Client: How does a nanobody hold on to a helical surface made largely of alanine, valine and threonine, with arginines and a glutamate nearby? The target is a DUF3168 domain-containing protein from Nocardia, possibly just one domain of it.

Target sequence: MPELVEFPAVETVVVAYLTARLAARGDPARIATAVPDPRPSRLVRVTAAGGGNDRLVLAARMVIVECWDTREPAAVELAELAHAILLAAARDPAEPRFRAVTTVGAPVNHEDPDTRCPRYQFTVSVDLRGTLFQPGPTAPEAPL

Starting nanobody: EVQLVESGGGLVQAGGSLRLSCVASGITLGDNPLAWYRQPPGNERDWVATIVEDVTIYADSVKGRFTVSRDNAKNTLYLQMNSLEPEDTATYYCWDNVNQIWGQGTLVTVSS

Co-folded model of the target and the binder:
């Protein structure tokens, strides 16, 4: 029988990884998939931007990462840090789901025009390793 | 009043198990990114595990022995600790990323 492969939601895996690694460094940044209301001043937003063709055990996903803070130097530092963390994720034994992370767009200034708060944005491609779905029942249970 | 309260710590022999609980009041944990940390005596606070929705990540030192989970009906985060070793002796803290709050800690002592 062919094996069924399930892929985790890329946004959830990236949020979990960034949350763990930023918190381990004592960084209080909030990590989210949508902009909270009220918006925290130090925020990382993760958005899935689609992907390429999935292979049997690998899925390529484009991920946009937006980083805010109250001052521009802090926003760029957060973006550079989050970017470096994600690039290192493929070699991190704590996170086996990342096969590879490659830069699609390096961190650039992308100021929020409505609030004029500093915002830097980068884009990575993430190759995710899938896991097998649990086998379903295939035969009647024999009498014990 | 907004707080996180850990419980379930205590003295246990090496090889034993404990389950820690972190109960939130004044906030709803929901799908918030949540984590466990520990502070060994005389050392800095170390990350242990993170859960976001149904995705979990563990520090290498605890992978395979510890399991983090949540029960949203009870507004509670859990840490199941198995095969405990003396190196696991620490004060354990839970943390909610969304609300930026820590619990007060529960002491786990693992004796040989």
């Amino acid at each position: 029988m062919p094996e069924l492969v399930e892929f985790p939601a890329v946004e959830t895996v990236v949020v979990a990884y960034l949350t763990a690694r930023l918190a381990a460094r004592g960084d209080p940044a909030r990590i989210a998939t949508a902009v909270p209301d009220p918006r925290p001043s130090r925020l990382v937003r993760v958005t899935a931007a689609g992907g390429g063709n999935d292979r049997l055990v690998l899925a390529a996903r484009m991920v946009i990462v937006e980083c805010w803070d109250t001052r521009e130097p802090a926003a760029v530092e957060l973006a550079e840090l989050a970017h470096a963390i994600l690039l290192a994720a493929a070699r991190d034994p704590a996170e086996p789901r990342f096969r590879a992370v490659t830069t699609v767009g390096a961190p650039v200034n992308h100021e929020d025009p409505d609030t004029r708060c500093p915002r830097y944005q980068f884009t990575v491609s993430v190759d995710l390793r899938g896991t097998l779905f649990q086998p379903g029942p295939t035969a009647p249970e024999a009498p014990l | 009043e907004v707080q996180l309260v850990e419980s379930g710590g205590g003295l246990v022999q090496a090889g034993g198990s404990l389950r820690l609980s972190c109960v939130a009041s004044g906030i709803t944990l929901g799908d918030n990114p949540l984590a466990w940390y520990r502070q060994p005596p005389g050392n800095e606070r170390d990350w242990v595990a993170t859960i976001v929705e149904d995705v979990t990540i563990y520090a290498d030192s605890v992978k395979g022995r510890f399991t983090v989970s949540r029960d949203n009906a009870k507004n509670t985060l859990y840490l199941q600790m198995n095969s405990l070793e003396p190196e696991d002796t620490a004060t354990y803290y839970c943390w909610d990323n969304v609300n930026q709050i820590w619990g007060q800690g529960t002491l786990v002592t693992v004796s040989s």

Consultant: Such small side chains offer few polar handles, so a binder has to match their shape or find exposed backbone. Every structure and binding effect here is computed rather than measured. Numbering runs sequentially along each chain, with no antibody scheme. Substitutions are in the binder, and each mutant is compared with the parent sequence, the best design up to that point.

Client: Does p.Tyr58Asp, in CDR2, do anything to binding at all?

Consultant: Yes, it is predicted to strengthen it. Both the aromatic ring and the small acid only graze target Ala94, so the contacts don't explain the gain. Asp58 enters the parent sequence.

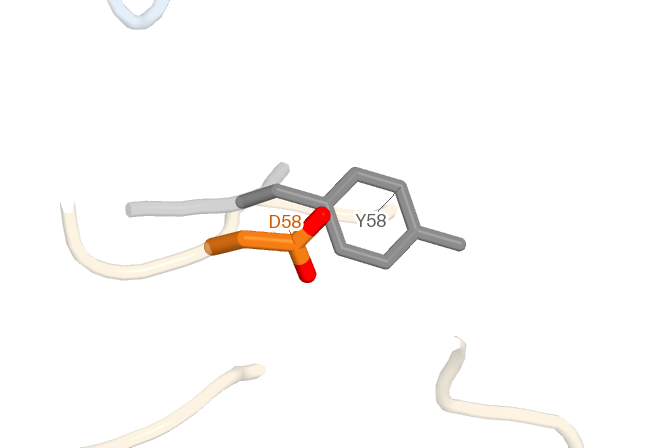
The site of p.Tyr58Asp, old side chain gray and new one orange, with no target residue (blue in the close-ups) near enough to draw. These views use one predicted model apiece and draw its polar contacts as dashes; some don't hold up in repeat predictions, and the text doesn't count them.

Client: Should p.Pro33Tyr in CDR1, together with p.Thr50Asn in CDR2, be avoided?

Consultant: Yes, predicted binding drops sharply. In the parent sequence, Pro33 rests against target Thr19, and Thr50 against target Thr19 and Ala20. The mutant cannot be placed reliably on the target. Added bulk or polarity may suit this helix poorly, but the pair doesn't separate the two.

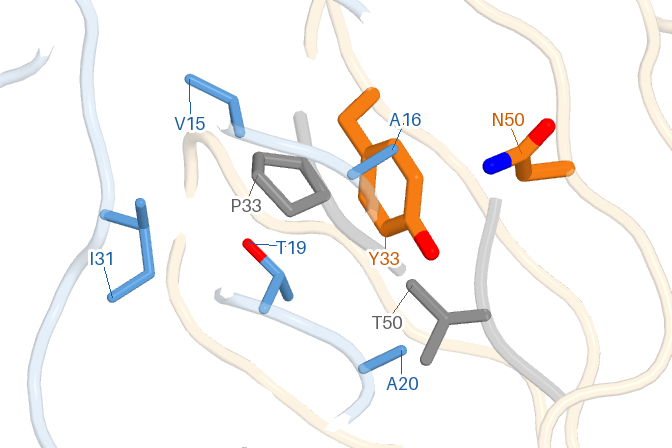
The p.Pro33Tyr and p.Thr50Asn sites beside target Val15, Ala16, Thr19, Ala20 and Ile31.

Client: Does p.Thr50Val strengthen binding to the target?

Consultant: Yes, greatly, according to the prediction. Valine keeps threonine's contacts with target Thr19 and Ala20 and adds Ala16. It has nearly the same shape, with a methyl replacing the hydroxyl, which probably avoids burying a polar group against a nonpolar patch. Val50 is carried forward.

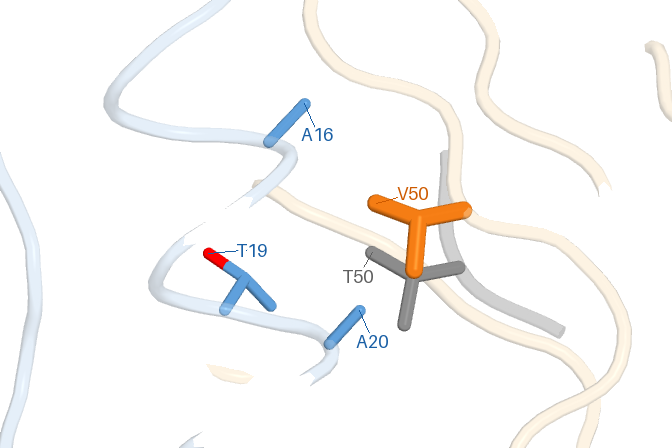
The p.Thr50Val substitution beside target Ala16, Thr19 and Ala20.

Client: What follows from p.Val55Ser in CDR2 plus p.Val98Glu in CDR3?

Consultant: Decline, and the predicted one is large. Val55 touches target Thr12 and Val13, whereas serine loses Val13 and hydrogen-bonds to target Arg97. Glu98 keeps valine's contact with target Arg30, adding a salt bridge and a backbone hydrogen bond. Meanwhile, binder Pro33 and Trp95 lose target Thr19. The new polar bonds may not repay the lost packing, though neither substitution can be blamed alone.

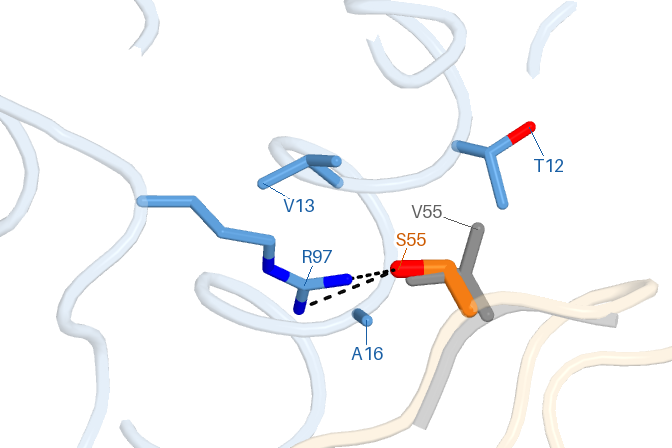
The p.Val55Ser substitution with target Thr12, Val13, Ala16 and Arg97.

Client: Assume p.Thr56Gln is introduced in CDR2. Is binding predicted to drop?

Consultant: Yes, it is predicted to drop. Either residue makes a backbone hydrogen bond with target Arg97, and binder Lys63 even gains one to the backbone of target Pro93. The contacts leave this loss unexplained, and Thr56 stays.

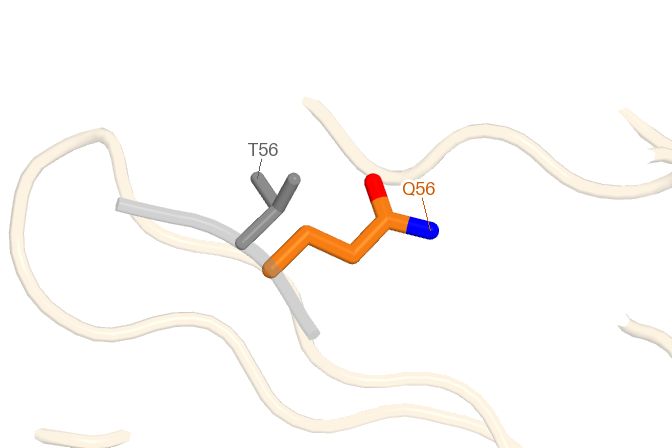
The site of p.Thr56Gln, with no target residue close enough to draw.

Client: Would p.Asn97Ser, in CDR3, hurt the binder's grip?

Consultant: Yes, the modelled grip is far weaker. Binder Asn97 hydrogen-bonds to the backbone of target Ala29 and Ile31. Serine makes neither bond and merely brushes target Arg30, while binder Pro33 loses target Thr19. An amide can both donate and accept hydrogen bonds, and asparagine's seems to sit at just the distance this backbone needs.

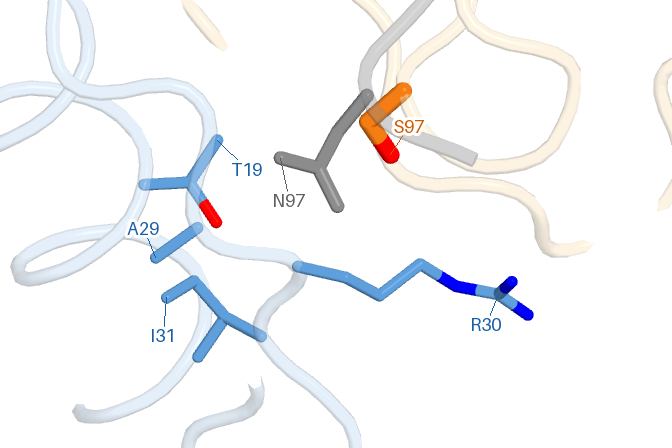
The p.Asn97Ser substitution with target Thr19, Ala29, Arg30 and Ile31.

Client: Do p.Ile57Phe and p.Asp58Val, together in CDR2, affect binding at all?

Consultant: Yes, they are predicted to weaken it greatly. Ile57 lies against target Ala16, Tyr17, Ala94 and Glu95. Phenylalanine gives up Ala16 and reaches Ala20 and Arg21, while position 58 still only skims Ala94. Binder Lys63 gains a hydrogen bond to the target Pro93 backbone, but binder Trp47, Asp60 and Trp95 lose target Ala94, Pro93 and Thr19, respectively. The ring may disturb the surrounding fit, though losing the aspartate could also matter.

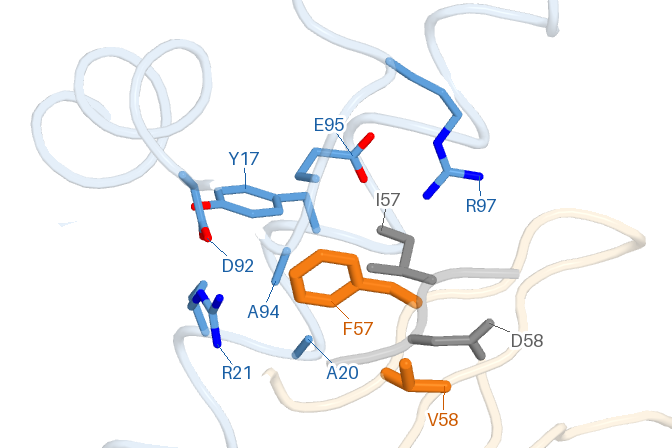
The p.Ile57Phe and p.Asp58Val substitutions near target Tyr17, Ala20, Arg21, Ala94 and Glu95.

Client: Should p.Ile57Leu with p.Val98Gln be avoided?

Consultant: No, the pair boosts predicted binding. Leucine keeps only target Tyr17 and Glu95 of isoleucine's partners. Gln98 trades valine's packing against target Arg30 for a backbone hydrogen bond with it, and binder Trp95 loses target Thr19. The thinner packing doesn't explain the gain, and the credit can't be divided. Both join the parent sequence.

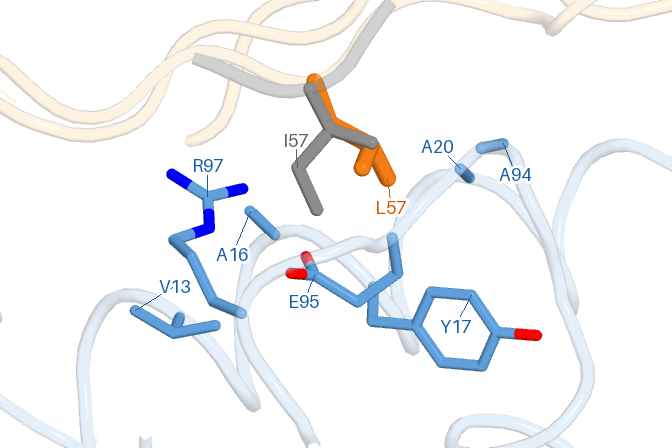
The p.Ile57Leu substitution among target residues including Ala16, Tyr17, Ala94 and Glu95.

Client: Does p.Pro33Leu strengthen binding?

Consultant: No, predicted binding gets much weaker. Pro33 now nestles against target Val15 and Thr19, and with leucine no dependable bound arrangement emerges. Hydrophobicity alone seems insufficient here. Proline's compact ring, or its restraint on the CDR1 backbone, is probably what matters.

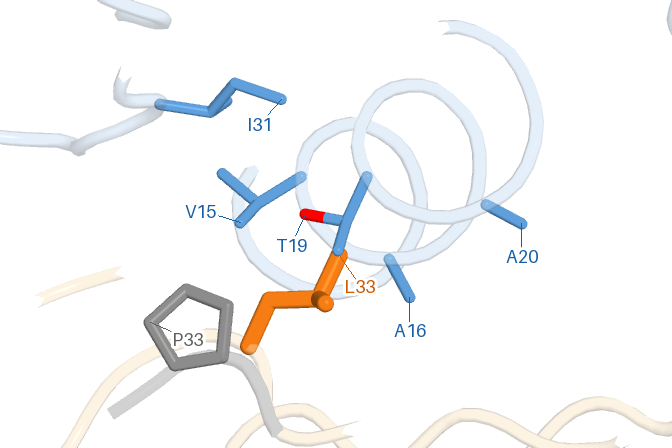
The p.Pro33Leu mutant laid onto the earlier design's pose, near target Val15, Ala16, Thr19, Ala20 and Ile31.

Client: What verdict describes p.Val55Leu combined with p.Gln100Leu in CDR3?

Consultant: Improvement, as predicted. Leu55 keeps target Thr12 and Val13 and also reaches target Arg97. Gln100 touches target Pro28 and hydrogen-bonds to its backbone, whereas Leu100 leans on target Arg30 instead. Binder Leu57 gains target Ala16, and binder Glu53 loses target Thr12. Arginine has a hydrocarbon stem that leucine can cover, which may help at either position. Both substitutions are kept.

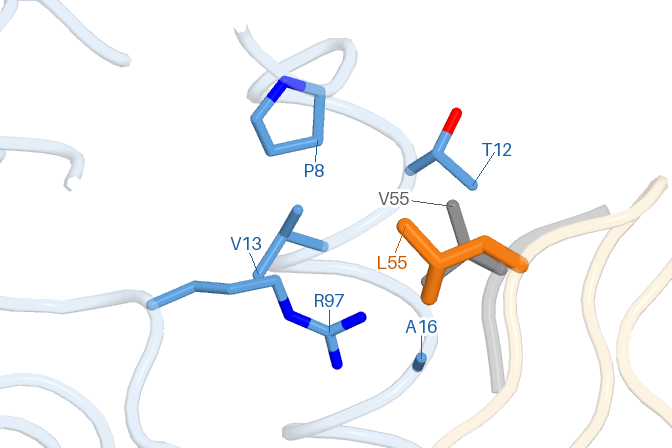
The p.Val55Leu substitution with target Pro8, Thr12, Val13, Ala16 and Arg97.

Client: Suppose p.Leu57Asn is introduced. Is binding predicted to drop?

Consultant: Yes, steeply in the prediction. Leucine's packing against target Ala16, Tyr17 and Glu95 gives way to a hydrogen bond with Glu95. The two side chains have similar outlines, so this lone substitution suggests that the position needs nonpolar contact more than a polar bond.

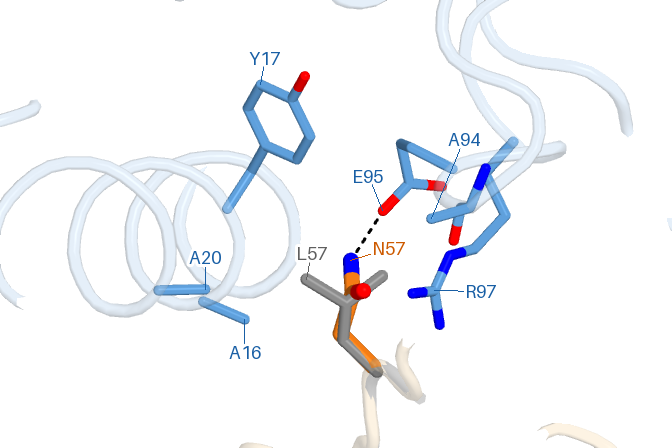
The p.Leu57Asn substitution near target Ala16, Tyr17, Ala94, Glu95 and Arg97.

Client: Would p.Val52Thr in CDR2, along with p.Leu57Phe, hurt the grip?

Consultant: Yes, it is expected to weaken severely. Val52 covers target Thr12, Val15 and Ala16, next to Leu57 on target Ala16, Tyr17 and Glu95. The mutant has no trustworthy docked position. A hydroxyl on the nonpolar helix face, an oversized ring, or both could be responsible.

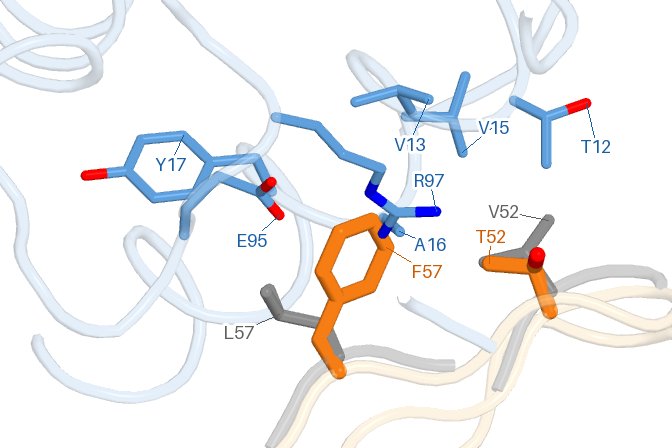
The p.Val52Thr and p.Leu57Phe sites near target Thr12, Val15, Ala16, Tyr17 and Glu95.

Client: Does p.Leu57Val with p.Leu100Phe do anything to binding?

Consultant: Yes, it weakens predicted binding considerably. The parent sequence has Leu57 between the target helix and Glu95, and Leu100 on target Arg30, but the mutant's placement is too uncertain to read contacts from. Valine might fall short, or phenylalanine might be too bulky, even though both are hydrophobic.

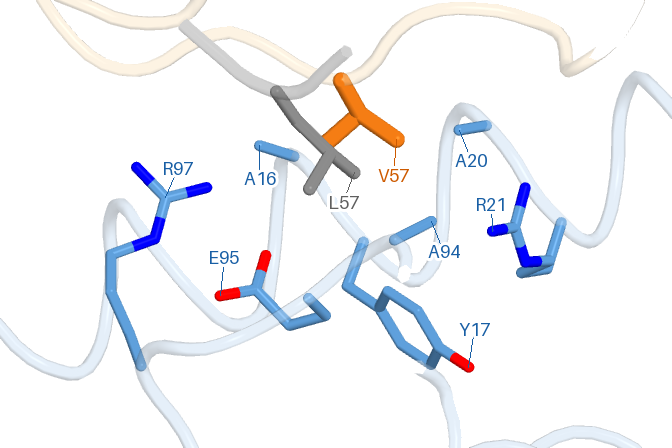
The p.Leu57Val substitution near target Ala16, Tyr17, Ala20, Ala94 and Glu95.

Client: Should p.Leu55Asn plus p.Asn97Glu be avoided?

Consultant: Yes, modelled binding falls a long way, and the complex is no longer predicted with any assurance. The pair removes the leucine on target Thr12, Val13 and Arg97, and the amide bonded to the backbone of target Ala29 and Ile31. Glutamate is longer and normally cannot donate hydrogen bonds, so it plausibly fits badly, but its effect isn't isolated.

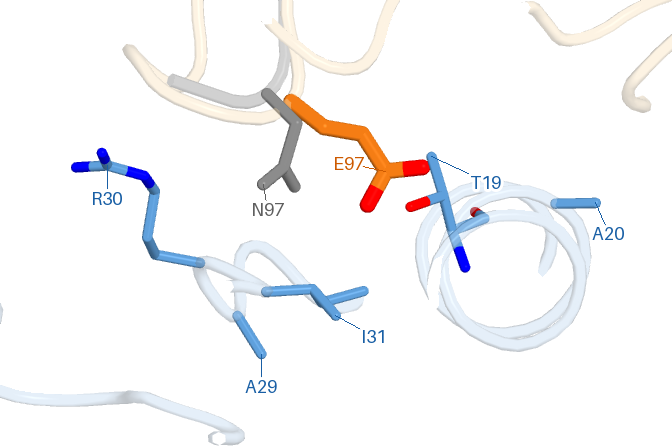
The p.Asn97Glu mutant laid onto the earlier design's pose, with target Thr19, Ala20, Ala29, Arg30 and Ile31.

Client: Does p.Pro33Tyr on its own strengthen binding?

Consultant: No, binding is predicted to be far weaker. Proline's fit against target Val15 and Thr19 is replaced by no convincing binding mode. As with leucine, a larger and less constrained residue seems unwelcome. Tyrosine could therefore account for the earlier loss alongside p.Thr50Asn, whose own effect remains unknown.

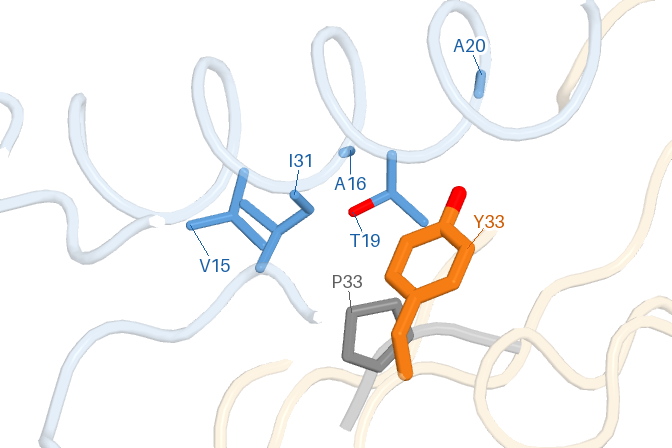
The p.Pro33Tyr site beside target Val15, Ala16, Thr19, Ala20 and Ile31.

Client: Give me a verdict on p.Asp58Lys with p.Leu100Met.

Consultant: Decline, by the prediction. Lys58, like aspartate, hardly meets target Ala94. Met100 keeps target Arg30 and adds Pro28 and Ala29, while binder Leu57 loses target Ala16. That loss or the charge reversal may outweigh methionine's wider reach, but the contacts don't settle it.

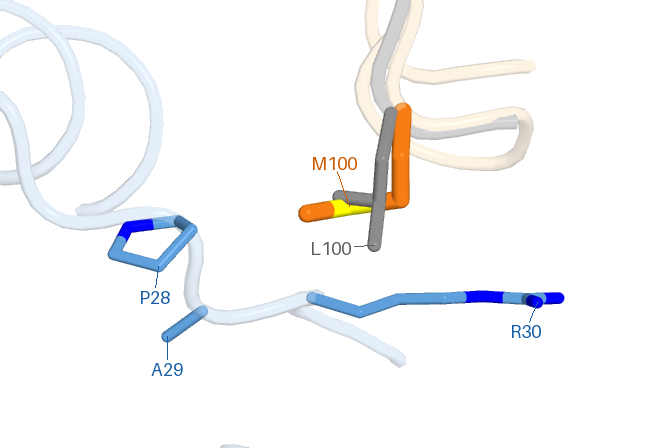
The p.Leu100Met substitution with target Pro28, Ala29 and Arg30.

Client: Assume p.Leu57Gly and p.Asp58Thr go in. Is binding predicted to drop?

Consultant: Yes, a large drop is predicted. Neither new residue keeps a stable contact, and the binder shifts on the target. Binder Lys63 loses its packing and hydrogen bond with target Ala94, and binder Asn97 loses target Arg30. Removing the leucine from target Ala16, Tyr17 and Glu95 probably takes away an anchor, although threonine may contribute.

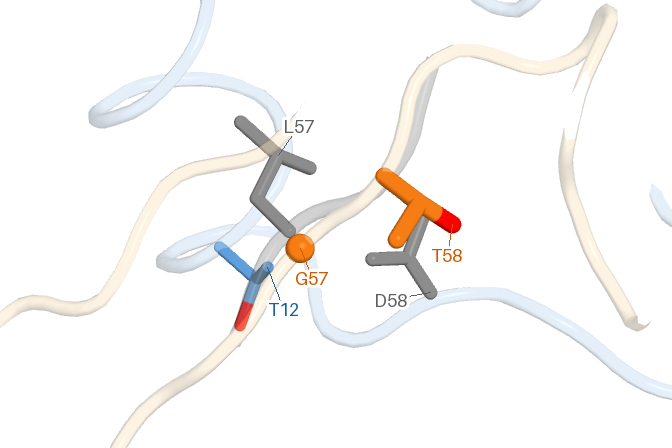
The p.Leu57Gly and p.Asp58Thr sites, with the old binder laid onto the new pose and target Thr12 drawn.

Client: Would p.Glu53Gly, in CDR2, hurt the grip?

Consultant: No, predicted binding holds about steady. Glu53 only brushes target Thr12, and glycine has no lasting contact. Binder Asn97 gains target Ile31 while binder Leu57 loses target Ala16. The glutamate seems to contribute little, and the parent sequence is unchanged.

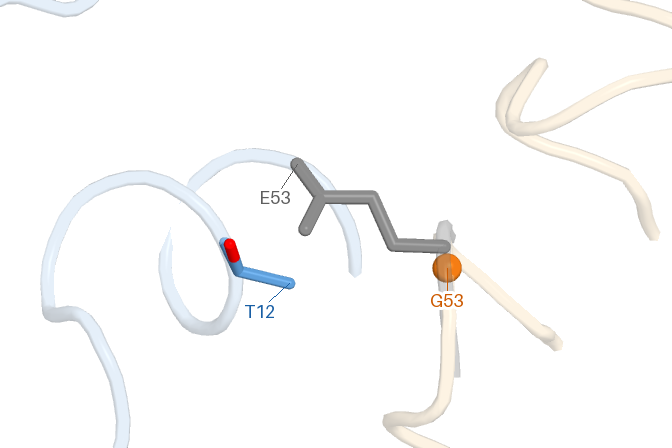
The p.Glu53Gly substitution near target Thr12.

Client: Which design comes out best overall?

Consultant: The one carrying p.Thr50Val, p.Val55Leu, p.Ile57Leu, p.Tyr58Asp, p.Val98Gln and p.Gln100Leu. It is predicted to bind far better than the start, with a confidently modelled interface.

Final sequence: EVQLVESGGGLVQAGGSLRLSCVASGITLGDNPLAWYRQPPGNERDWVAVIVEDLTLDADSVKGRFTVSRDNAKNTLYLQMNSLEPEDTATYYCWDNQNLIWGQGTLVTVSS

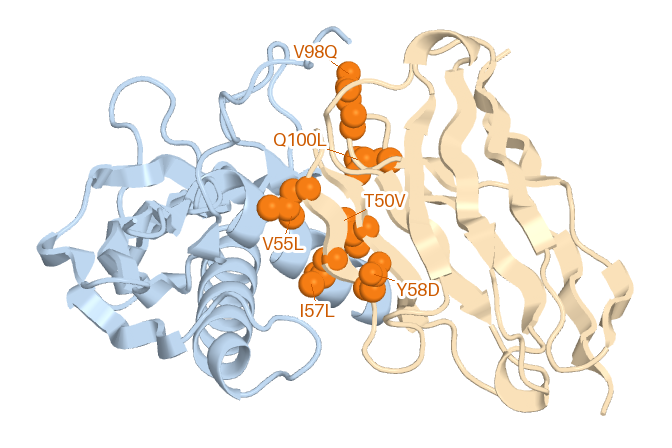
The final complex, target pale blue and binder pale orange, with side chains that differ from the start as orange spheres.

Client: So what does this target want from a binder?

Consultant: The predictions favor closely fitted nonpolar side chains over the target helix from Thr12 to Ala20: binder Pro33, Val50, Val52, Leu55 and Leu57. Single substitutions make the case for proline at 33, valine at 50 and a hydrophobic residue at 57. The binder's framework extends the interface, with Tyr37 and Trp47 along the helix, and Asp60 and Lys63 at target Pro93 and Ala94.

For polar contact, they favor binder Asn97 on the backbone of target Ala29 and Ile31, with Gln98 and Leu100 beside target Arg30, though those two arrive only in pairs. Binder Thr56 and Asp58 are preferred for reasons the contacts don't reveal, and position 53 tolerates glycine.

They argue against enlarging position 33, shortening binder Asn97 or making position 57 polar. From paired substitutions only, they also caution against aromatic or smaller residues at 57 and polar ones at 52 or 55. On this surface, a new hydrogen bond or salt bridge is not predicted to make up for lost nonpolar fit.